Designing a small binder for the ribonuclease P protein component, question by question

Target, the ribonuclease P protein component from Candidatus Woesebacteria (possibly one domain of it): MLSKENRLSAKDNFDRIKKEGKTFQAESFSAVLYKREDDQPIRIGIIISNKISKSAVARNRIKRILKEILLPNIALLKKGYSLIFLVKRKVILKTKEDLRLDMTILLEKMELKNEKNN
Starting binder, a 90-residue minibinder: MSAPEKALKIVEKAEKKEDEMDEKDFDKLIEELFEVAEEDEGDNTDDYLTIYYDFYQRIDSGEEMSASEAFSAAKNILEQLIKEEEEENQ

The two are predicted to dock like this:
Amino acid sequence: MLSKENRLSAKDNFDRIKKEGKTFQAESFSAVLYKREDDQPIRIGIIISNKISKSAVARNRIKRILKEILLPNIALLKKGYSLIFLVKRKVILKTKEDLRLDMTILLEKMELKNEKNN
Amino acid sequence: MSAPEKALKIVEKAEKKEDEMDEKDFDKLIEELFEVAEEDEGDNTDDYLTIYYDFYQRIDSGEEMSASEAFSAAKNILEQLIKEEEEENQ
């Protein structure tokens, strides 16, 4: 589970994030990345439409897997961004390790990781 | 009444008038849902975001989600949240 400070909330301007954010693609999901004017921690949201699966259990499992993949990365991500993941239908065909690879690719494309430890 | 129960009532009320709703009506619906979502202390943020995005697609562009589909999706999500609350309180 992501901590509260790292979750998008009702107070975030989702319309602005969608319209002004930059979209990056991976096979299992896409991401919309928006640069905020503050330096607070990254805030993340995950969208899983009923069109992906009508089963709430299935959607919750996918969400849990993505959060488990994201959690160890949170401390390494740049501050001052809002990030929305939009899950694609191909997620049904993917293993957890496939999703981890897609996440790694997407974070690299977005240049979101701090490279300070080198 | 819990936040998901309040949200479900809002969605059900608006659904009864779906055929009469214009863009301003959908904007007001979304605003009411976000006010309720702010009261939710659970780990439900992504569920409200999904509901918003489903309605937003219809409002903004009329893309892949019809209004009827967005209402059905919202109810499905909120009913599941209510179920989870009931199981937690037992």
């Amino acid at each position: 589970m992501l901590s509260k400070e790292n979750r998008l909330s009702a107070k975030d301007n989702f319309d602005r994030i969608k319209k002004e954010g930059k979209t990056f693609q991976a096979e299992s999901f896409s991401a919309v990345l928006y640069k905020r004017e503050d330096d607070q921690p990254i805030r993340i949201g995950i969208i899983i439409s009923n069109k992906i699966s009508k089963s709430a259990v299935a959607r919750n499992r996918i969400k849990r897997i993505l959060k488990e993949i994201l959690l160890p990365n949170i401390a390494l991500l740049k501050k001052g961004y809002s990030l929305i993941f939009l899950v694609k239908r191909k997620v049904i065909l993917k293993t957890k390790e496939d999703l981890r690879l897609d996440m790694t690719i997407l974070l690299e494309k977005m240049e979101l990781k701090n490279e300070k430890n080198n | 009444m819990s936040a998901p129960e309040k949200a479900l009532k809002i969605v059900e009320k608006a659904e009864k008038k779906e055929d009469e709703m214009d863009e301003k009506d959908f904007d007001k619906l979304i605003e009411e849902l976000f006010e309720v979502a702010e009261e939710d202390e659970g780990d439900n943020t992504d569920d409200y975001l999904t509901i918003y995005y489903d309605f937003y697609q219809r409002i903004d562009s009329g893309e892949e989600m019809s209004a009827s589909e967005a209402f059905s999706a919202a109810k499905n999500i909120l009913e599941q949240l209510i179920k989870e609350e009931e199981e937690e309180n037992q």

Ribonuclease P is the enzyme that trims the leading end of precursor transfer RNAs. The target surface used here mixes two characters. One is greasy, with Phe14, Ile46, Ile47 and Leu86. The other is strongly positive, with Arg7, Lys11, Lys18, Lys51, Arg59, Lys63 and Lys67. The starting binder lays three helices against it. Helix 2 lies near Ala10 and Lys11, helix 3 runs along the middle, and helix 4 sits near Asn50, Lys51 and Ala56.

Nothing here was measured: the structures are predicted, and binding is judged from those predictions. Each variant is compared with the template, meaning the best design so far.

Q: If you have time, could you check for me whether G42I, D54P, D60E and E69R together give the target a stronger partner than the template? Residue 42 is in a loop, 54 and 60 are in helix 3, and 69 is in helix 4.

A: No, a much weaker one is predicted, so the template stays. In the template, the binder's Asp60 pairs with the target's Lys18 and its Glu69 with Lys51, while Gly42 and Asp54 are only marginally in contact. With all four edits, the model no longer places the binder with confidence. E69R puts a positive charge where a negative one faced a lysine, which may contribute, but the four edits cannot be separated.

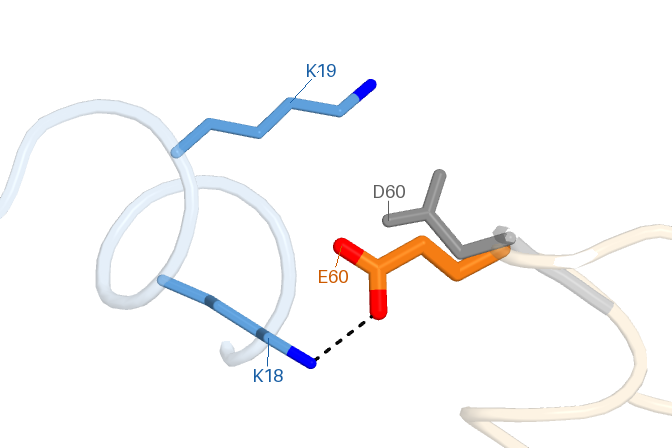
D60E, with the old side chain in gray, the new one in orange, and the target's Lys18 and Lys19 in blue. Only one of the repeated predictions is pictured each time, with dashes for its possible hydrogen bonds; a bond that most other predictions lack is treated as absent in the text.

Q: Would you expect E23A, T45D, Y52F and Q80H to destabilise the binder–target complex? Residue 23 is in helix 2, 45 and 52 are in helix 3, and 80 is in helix 4.

A: No, the complex is predicted to be more stable, and all four edits enter the template. Thr45 rested against the target's Leu8; Asp45 forms a salt bridge with Arg7 and touches Ser9. Phe52 gives up Tyr52's hydrogen bond to the backbone of Asp15 and its contact with Phe14, and meets Ala10 instead. His80 keeps Ala56 and adds a hydrogen bond to Asn60, while the binder's Glu84 loses its own bond to Asn60. Residue 23 has no steady contact either way. The new pairing of opposite charges at 45 is a plausible source of the gain, though nothing here isolates it.

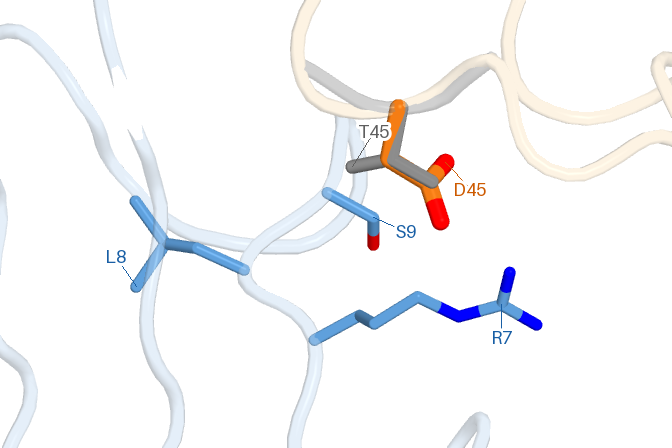
T45D, with the target's Arg7, Leu8 and Ser9.

Q: Would F34I, E41D, S61H and S66T disrupt binding to the target? Residue 34 is in helix 2, and the other three are in loops.

A: No, binding is predicted to improve, and the template takes on all four. Phe34 only grazes the target's Ala10, whereas Ile34 sits firmly against it. Residues 41, 61 and 66 have no steady target contact before or after. The contacts therefore point towards the small greasy patch formed by Ile34 and Ala10, but that is an inference, since the edits were made together.

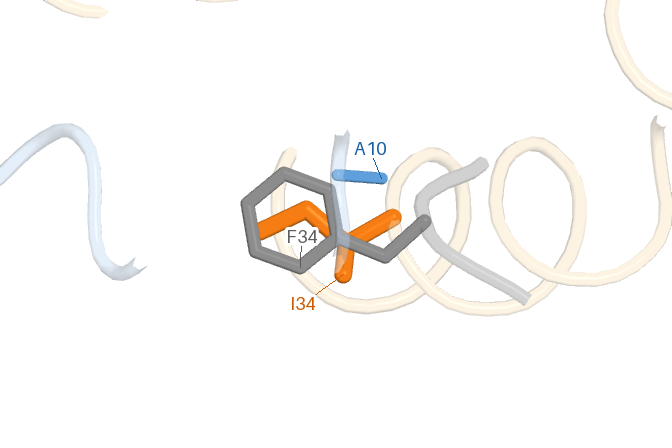
F34I, with the target's Ala10.

Q: Is it true, as my colleague thinks, that the D45N variant of the binder binds the target more poorly than the template? The residue is near the start of helix 3. I would value your opinion.

A: No, binding is predicted to be comparable, and the template keeps Asp45. The aspartate has a salt bridge with the target's Arg7 and touches Ser9. Asn45 loses the charge but still touches both residues, and its side chain hydrogen-bonds to the backbone of Leu8. The new polar contact may make up for the lost charge.

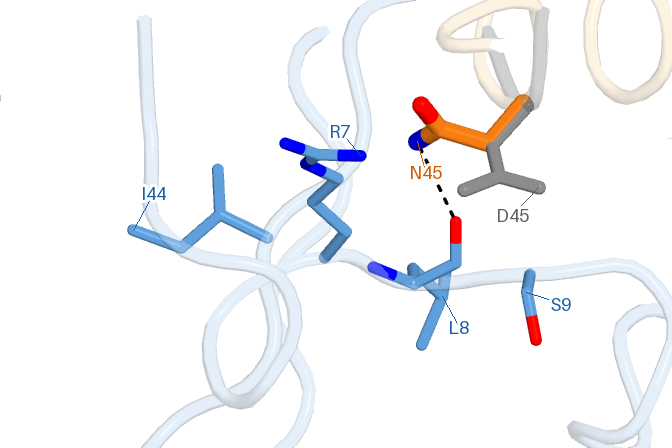
D45N, with the target's Arg7, Leu8, Ser9 and Ile44.

Q: Could you check whether Y53L, in the middle of helix 3, makes the binder a stronger partner for the target than the template?

A: No, a weaker one is predicted, and Tyr53 stays. Tyr53 reaches the target's Phe14, Lys18, Ile47 and Leu86. Leu53 keeps only Phe14 and Ile47, and the neighboring Thr50 loses its hydrogen bond to the backbone of Ile48. Leucine is smaller and has no aromatic ring, so it probably covers too little of this greasy patch.

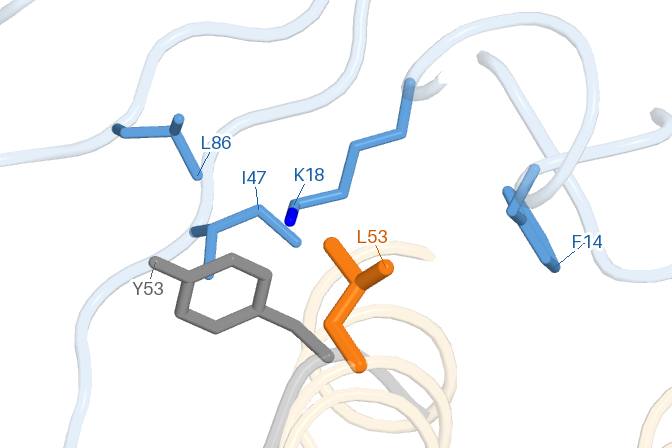
Y53L, with the target's Phe14, Lys18, Ile47 and Leu86.

Q: Would you expect A37L, D45M, L49F and E64D to destabilise the complex? Residue 37 is in helix 2, 45 and 49 are in helix 3, and 64 is in a loop.

A: Yes, the complex is predicted to be less stable, so the template is unchanged. Met45 touches the target's Ser9 and Ala10 but has no salt bridge with Arg7. Phe49 gains contacts, touching Ser9 and Phe14 as well as Leu8. Leu37 loses the slight contact Ala37 had with Ala10, and Asp64 keeps the backbone hydrogen bond to Lys51. Elsewhere, the binder's Glu38 lets go of Lys11 and its Phe52 of Ala10. Losing the negative charge beside Arg7 may hurt, but the edits came as a set.

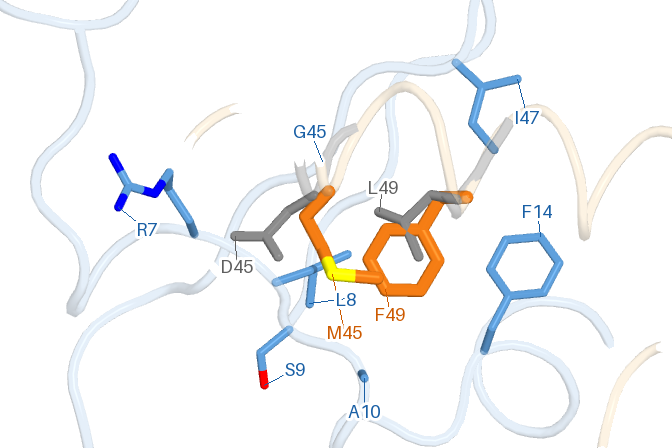
L49F and D45M, with the target's Arg7, Leu8, Ser9, Ala10, Phe14, Gly45 and Ile47.

Q: Would D46P, Y56L, E69L and E84S disrupt binding to the target? Residues 46 and 56 are in helix 3, and 69 and 84 are in helix 4.

A: Yes, severely, according to the prediction, and none is kept. In the template, Asp46 pairs with the target's Lys67, hydrogen-bonds to the backbone of Ile46 and lies against Gly45 and Ile46. Tyr56 covers Phe14 and Asp15, Glu69 pairs with Lys51, and Glu84 is only just in reach of Asn60. The variant has no reliable predicted placement. Two edits remove negative charges that face lysines, a likely part of the problem, though no single edit can be blamed.

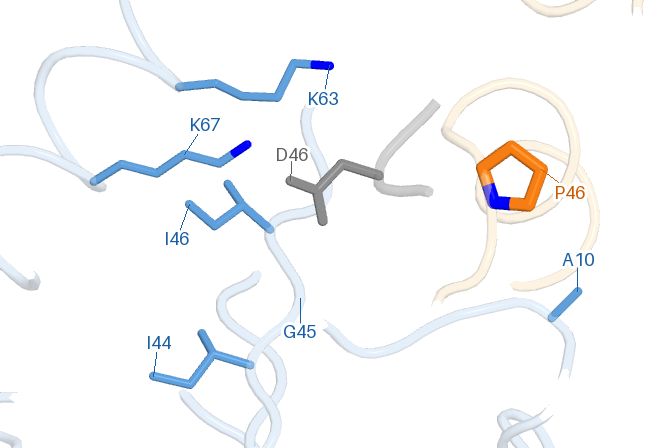
D46P, laid onto the earlier design's pose, with the target's Ala10, Ile44, Gly45, Ile46, Lys63 and Lys67.

Q: My colleague thinks the E64Q variant, changed in the loop before helix 4, binds the target more poorly than the template. Is that true?

A: No, the two are predicted to bind about equally well, and the template keeps Glu64. Residue 64 meets the target's Lys51 through a hydrogen bond from its own backbone, and that bond is present with either side chain. This probably explains why removing the charge matters so little.

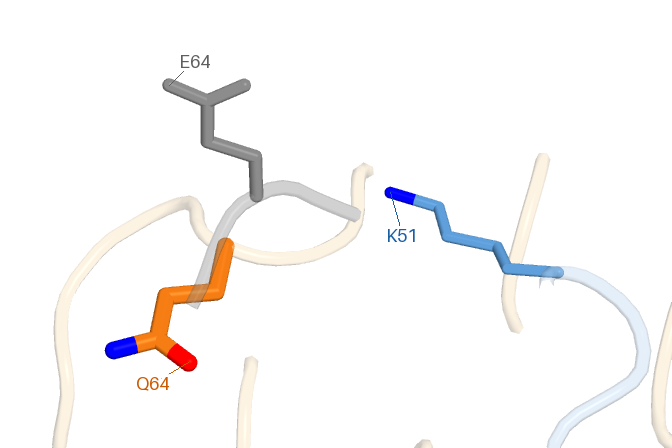
E64Q, with the target's Lys51.

Q: Does D45R, near the start of helix 3, give the target a stronger partner than the template?

A: No, a weaker one is predicted, and Asp45 remains. Arg45 still touches the target's Ser9, but the salt bridge with Arg7 is gone. The binder's Glu38 gains a hydrogen bond to the backbone of Lys11, which does not rescue the prediction. The likely reason is charge: an arginine here faces a target arginine, and like charges repel.

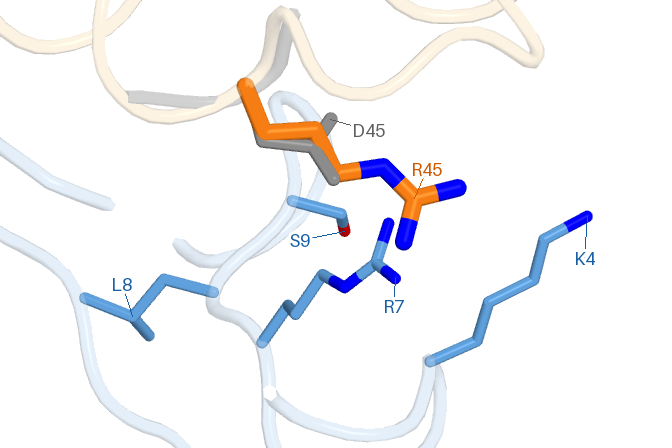
D45R, with the target's Lys4, Arg7, Leu8 and Ser9.

Q: Would you expect E38L, D45N, L49T and T50V to destabilise the complex? Residue 38 is in helix 2, and the others are in helix 3.

A: Yes, strongly, by the prediction, and the template stands. Before the edits, Glu38 lies against the target's Ala10 and Lys11, Asp45 pairs with Arg7, Leu49 covers Leu8, and Thr50 touches Ile47 and hydrogen-bonds to the backbone of Ile48. Afterwards the model finds no dependable placement. D45N was harmless alone, so suspicion falls on the other three or on the combination. Valine, for one, cannot make threonine's side-chain hydrogen bond.

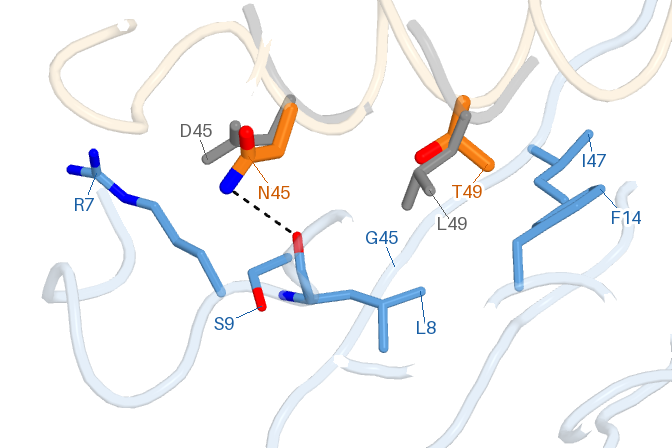
L49T and D45N, with the target's Arg7, Leu8, Ser9, Phe14, Gly45 and Ile47.

Q: Would D45E, L49G, Y56L and E69K disrupt binding? The first three are in helix 3 and the last is in helix 4.

A: Yes, and by a wide margin in the prediction, so nothing carries forward. Glu45 actually does well on contacts, with salt bridges to the target's Lys4 and Arg7 and contacts with Leu8 and Ser9. Gly49, however, loses Leu8 and only brushes Ile47. Leu56 exchanges Asp15 for Lys18 while keeping Phe14, and Lys69 loses the salt bridge with Lys51. The binder's Phe52 gains Phe14 as its Tyr53 loses it. Glycine's lack of a side chain and the lysine facing a lysine are likely costs, but their shares are unknown.

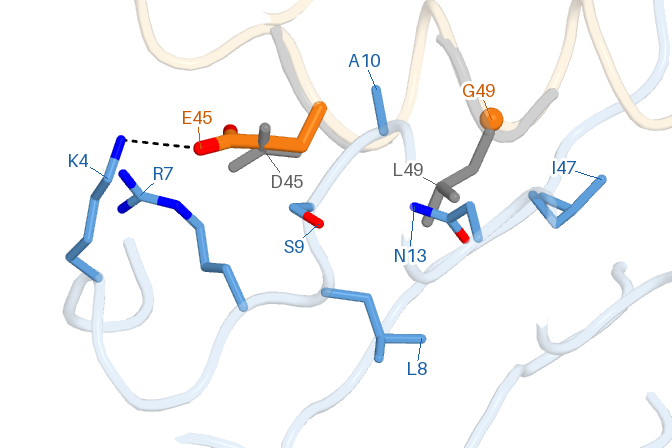
D45E and L49G, with the target's Lys4, Arg7, Leu8, Ser9, Ala10, Asn13 and Ile47.

Q: A colleague believes that T50P, in helix 3, makes the binder bind the target more poorly than the template does. Would you agree?

A: Yes, your colleague's view matches the prediction, and Thr50 stays. Thr50 touches the target's Ile47 and hydrogen-bonds to the backbone of Ile48; Pro50 has only a faint contact with Ile47. The binder's Asp46 also loses its contact and hydrogen bond with Ile46, and its Met65 loses Lys51, while its Asn76 gains a hydrogen bond to the backbone of Lys54. Proline's side chain has no hydroxyl, so it cannot replace threonine's hydrogen bond, which probably accounts for part of the loss.

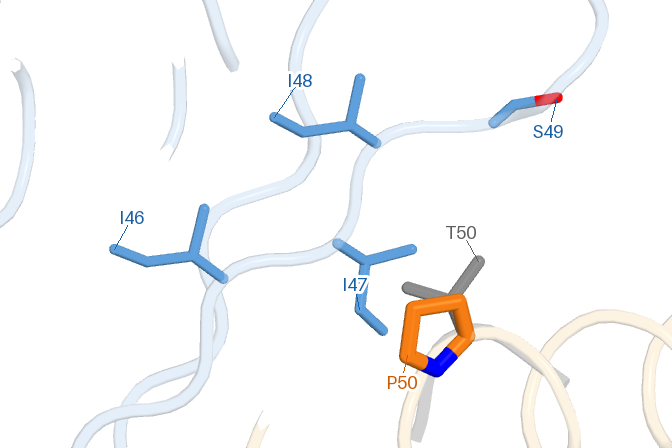
T50P, with the target's Ile46, Ile47, Ile48 and Ser49.

Q: Could you check whether E38K, D46L, I77N and H80R together make a stronger partner for the target? Residue 38 is in helix 2, 46 is in helix 3, and 77 and 80 are in helix 4.

A: No, a far weaker one is predicted, and the template is kept. Glu38 had rested on the target's Ala10 and Lys11, Asp46 had paired with Lys67 and bonded to the backbone of Ile46, and His80 had covered Ala56. Ile77 was only at the edge of Asn50 and Arg59. None of this survives in a trustworthy predicted pose. The set removes two negative charges and adds two positive ones on a binder facing a positive surface, a probable but unisolated cause.

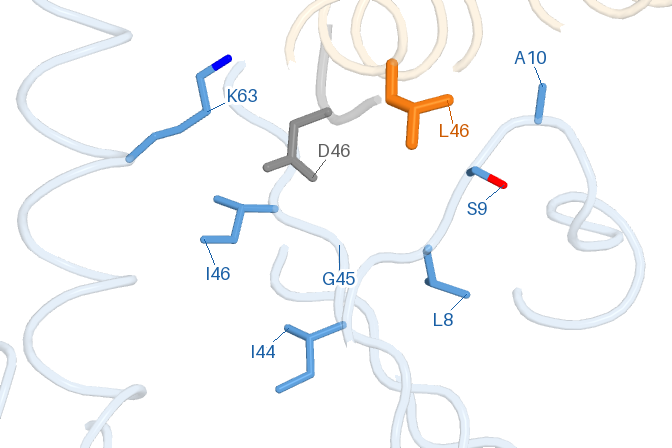
D46L, laid onto the earlier design's pose, with the target's Leu8, Ser9, Ala10, Ile44, Gly45, Ile46 and Lys63.

Q: Would you expect Y56W, in the second half of helix 3, to destabilise the complex?

A: No, predicted stability stays about the same, and the template keeps Tyr56. Tyr56 lies against the target's Phe14 and Asp15. Trp56 keeps Phe14, adds Lys18 and hydrogen-bonds to Asp15. Both side chains are large and aromatic with a polar group, which may be why one substitutes for the other.

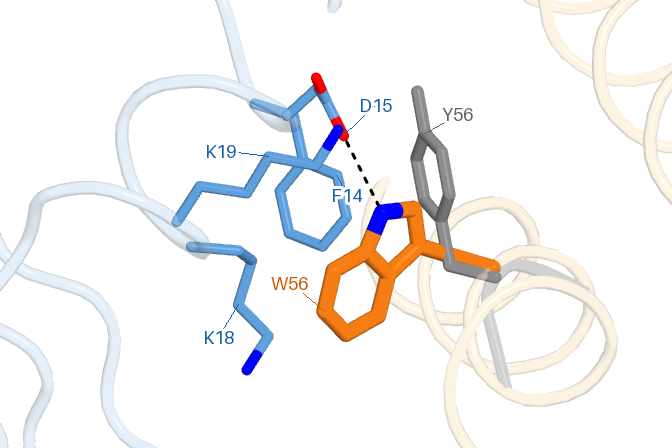
Y56W, with the target's Phe14, Asp15, Lys18 and Lys19.

Q: Would E38K, D45N, T50W and S72N disrupt binding? Residue 38 is in helix 2, 45 and 50 are in helix 3, and 72 is in helix 4.

A: Yes, drastically in the prediction, and the template does not change. The edits replace Glu38 beside the target's Ala10 and Lys11, Asp45 paired with Arg7, Thr50 bonded to the backbone of Ile48, and Ser72 at the margin of Asn50. The model cannot settle on a placement for the result. D45N was tolerated alone, so the trouble probably lies elsewhere in the set. E38K, which sets a positive charge near Lys11, and the much bulkier T50W are both candidates.

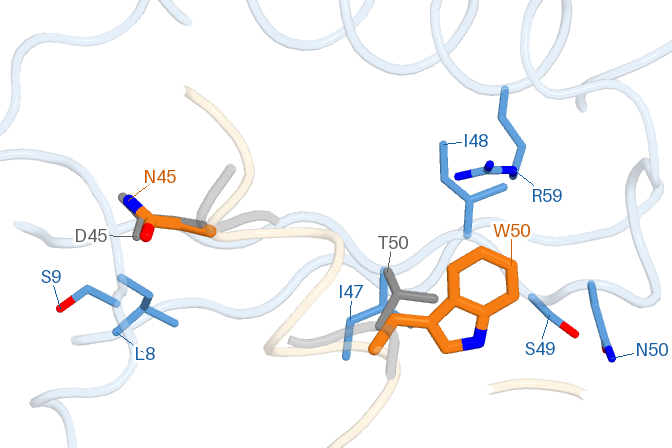
T50W and D45N, with the target's Leu8, Ser9, Ile47, Ile48, Ser49, Asn50 and Arg59.

Q: Is my colleague right that D27Y, in helix 2, makes the binder bind the target more poorly than the template?

A: No, it is predicted to bind more strongly, and Tyr27 joins the template. Asp27 has no steady contact with the target, and Tyr27 only just reaches Lys19. Tyrosine is larger, so it can extend further, but so slight a contact does not really explain the gain.

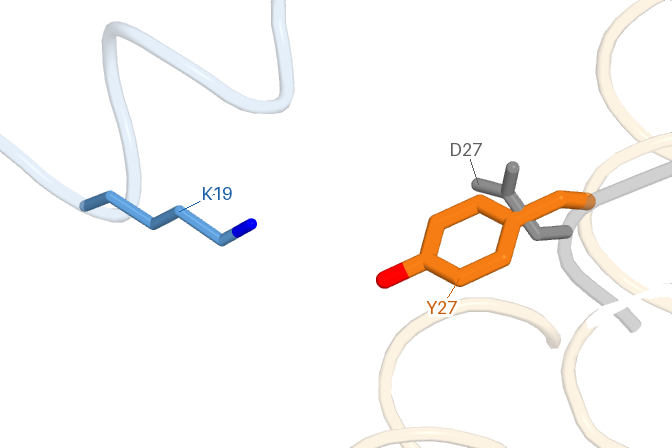
D27Y, with the target's Lys19.

The D27Y variant is the overall best design. It carries E23A, D27Y, F34I, E41D, T45D, Y52F, S61H, S66T and Q80H, and it is predicted to be a far better binder than the starting design.

Final design: MSAPEKALKIVEKAEKKEDEMDAKDFYKLIEELIEVAEEDDGDNDDDYLTIFYDFYQRIDHGEEMTASEAFSAAKNILEHLIKEEEEENQ

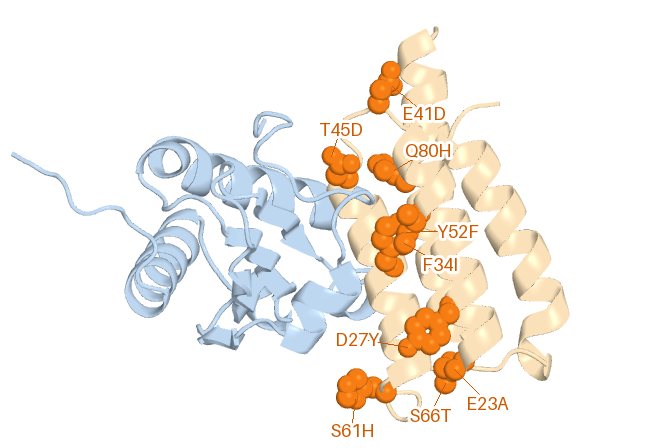
The whole final complex, with the target in pale blue, the binder in pale orange, and the side chains that differ from the start as orange spheres.

What does this target want from a binder? The predictions favor a helix 3 that is greasy and aromatic where it meets Phe14 and Ile47, and acidic where it meets arginine and lysine. At 53, tyrosine is favored over leucine, a result from a single edit. At 56, tyrosine and tryptophan look interchangeable; leucine appeared only in sets that did badly. At 50, threonine is the choice, because proline alone is worse, and valine and tryptophan appeared only in failing sets. Leu49 is best kept too, though its replacements were never tested alone.

At 45, near Arg7, aspartate or asparagine suits, and arginine does not. Methionine and glutamate were tried only within losing sets, so they remain open. Elsewhere, acids facing lysines look worth keeping: Asp46 near Lys67, Glu69 near Lys51, and Glu38 near Lys11. Every set that replaced one of them fell far behind, although none of these edits was tested alone. At 64 the side chain seems to matter little, since the contact comes from the backbone.

Isoleucine at 34, histidine at 80 and tyrosine at 27 belong to the best design, but only the tyrosine was tested by itself, and its benefit is poorly explained. What the predictions advise against is positive charge facing the target's own arginines and lysines, proline within helix 3, and small side chains where an aromatic one covers Phe14.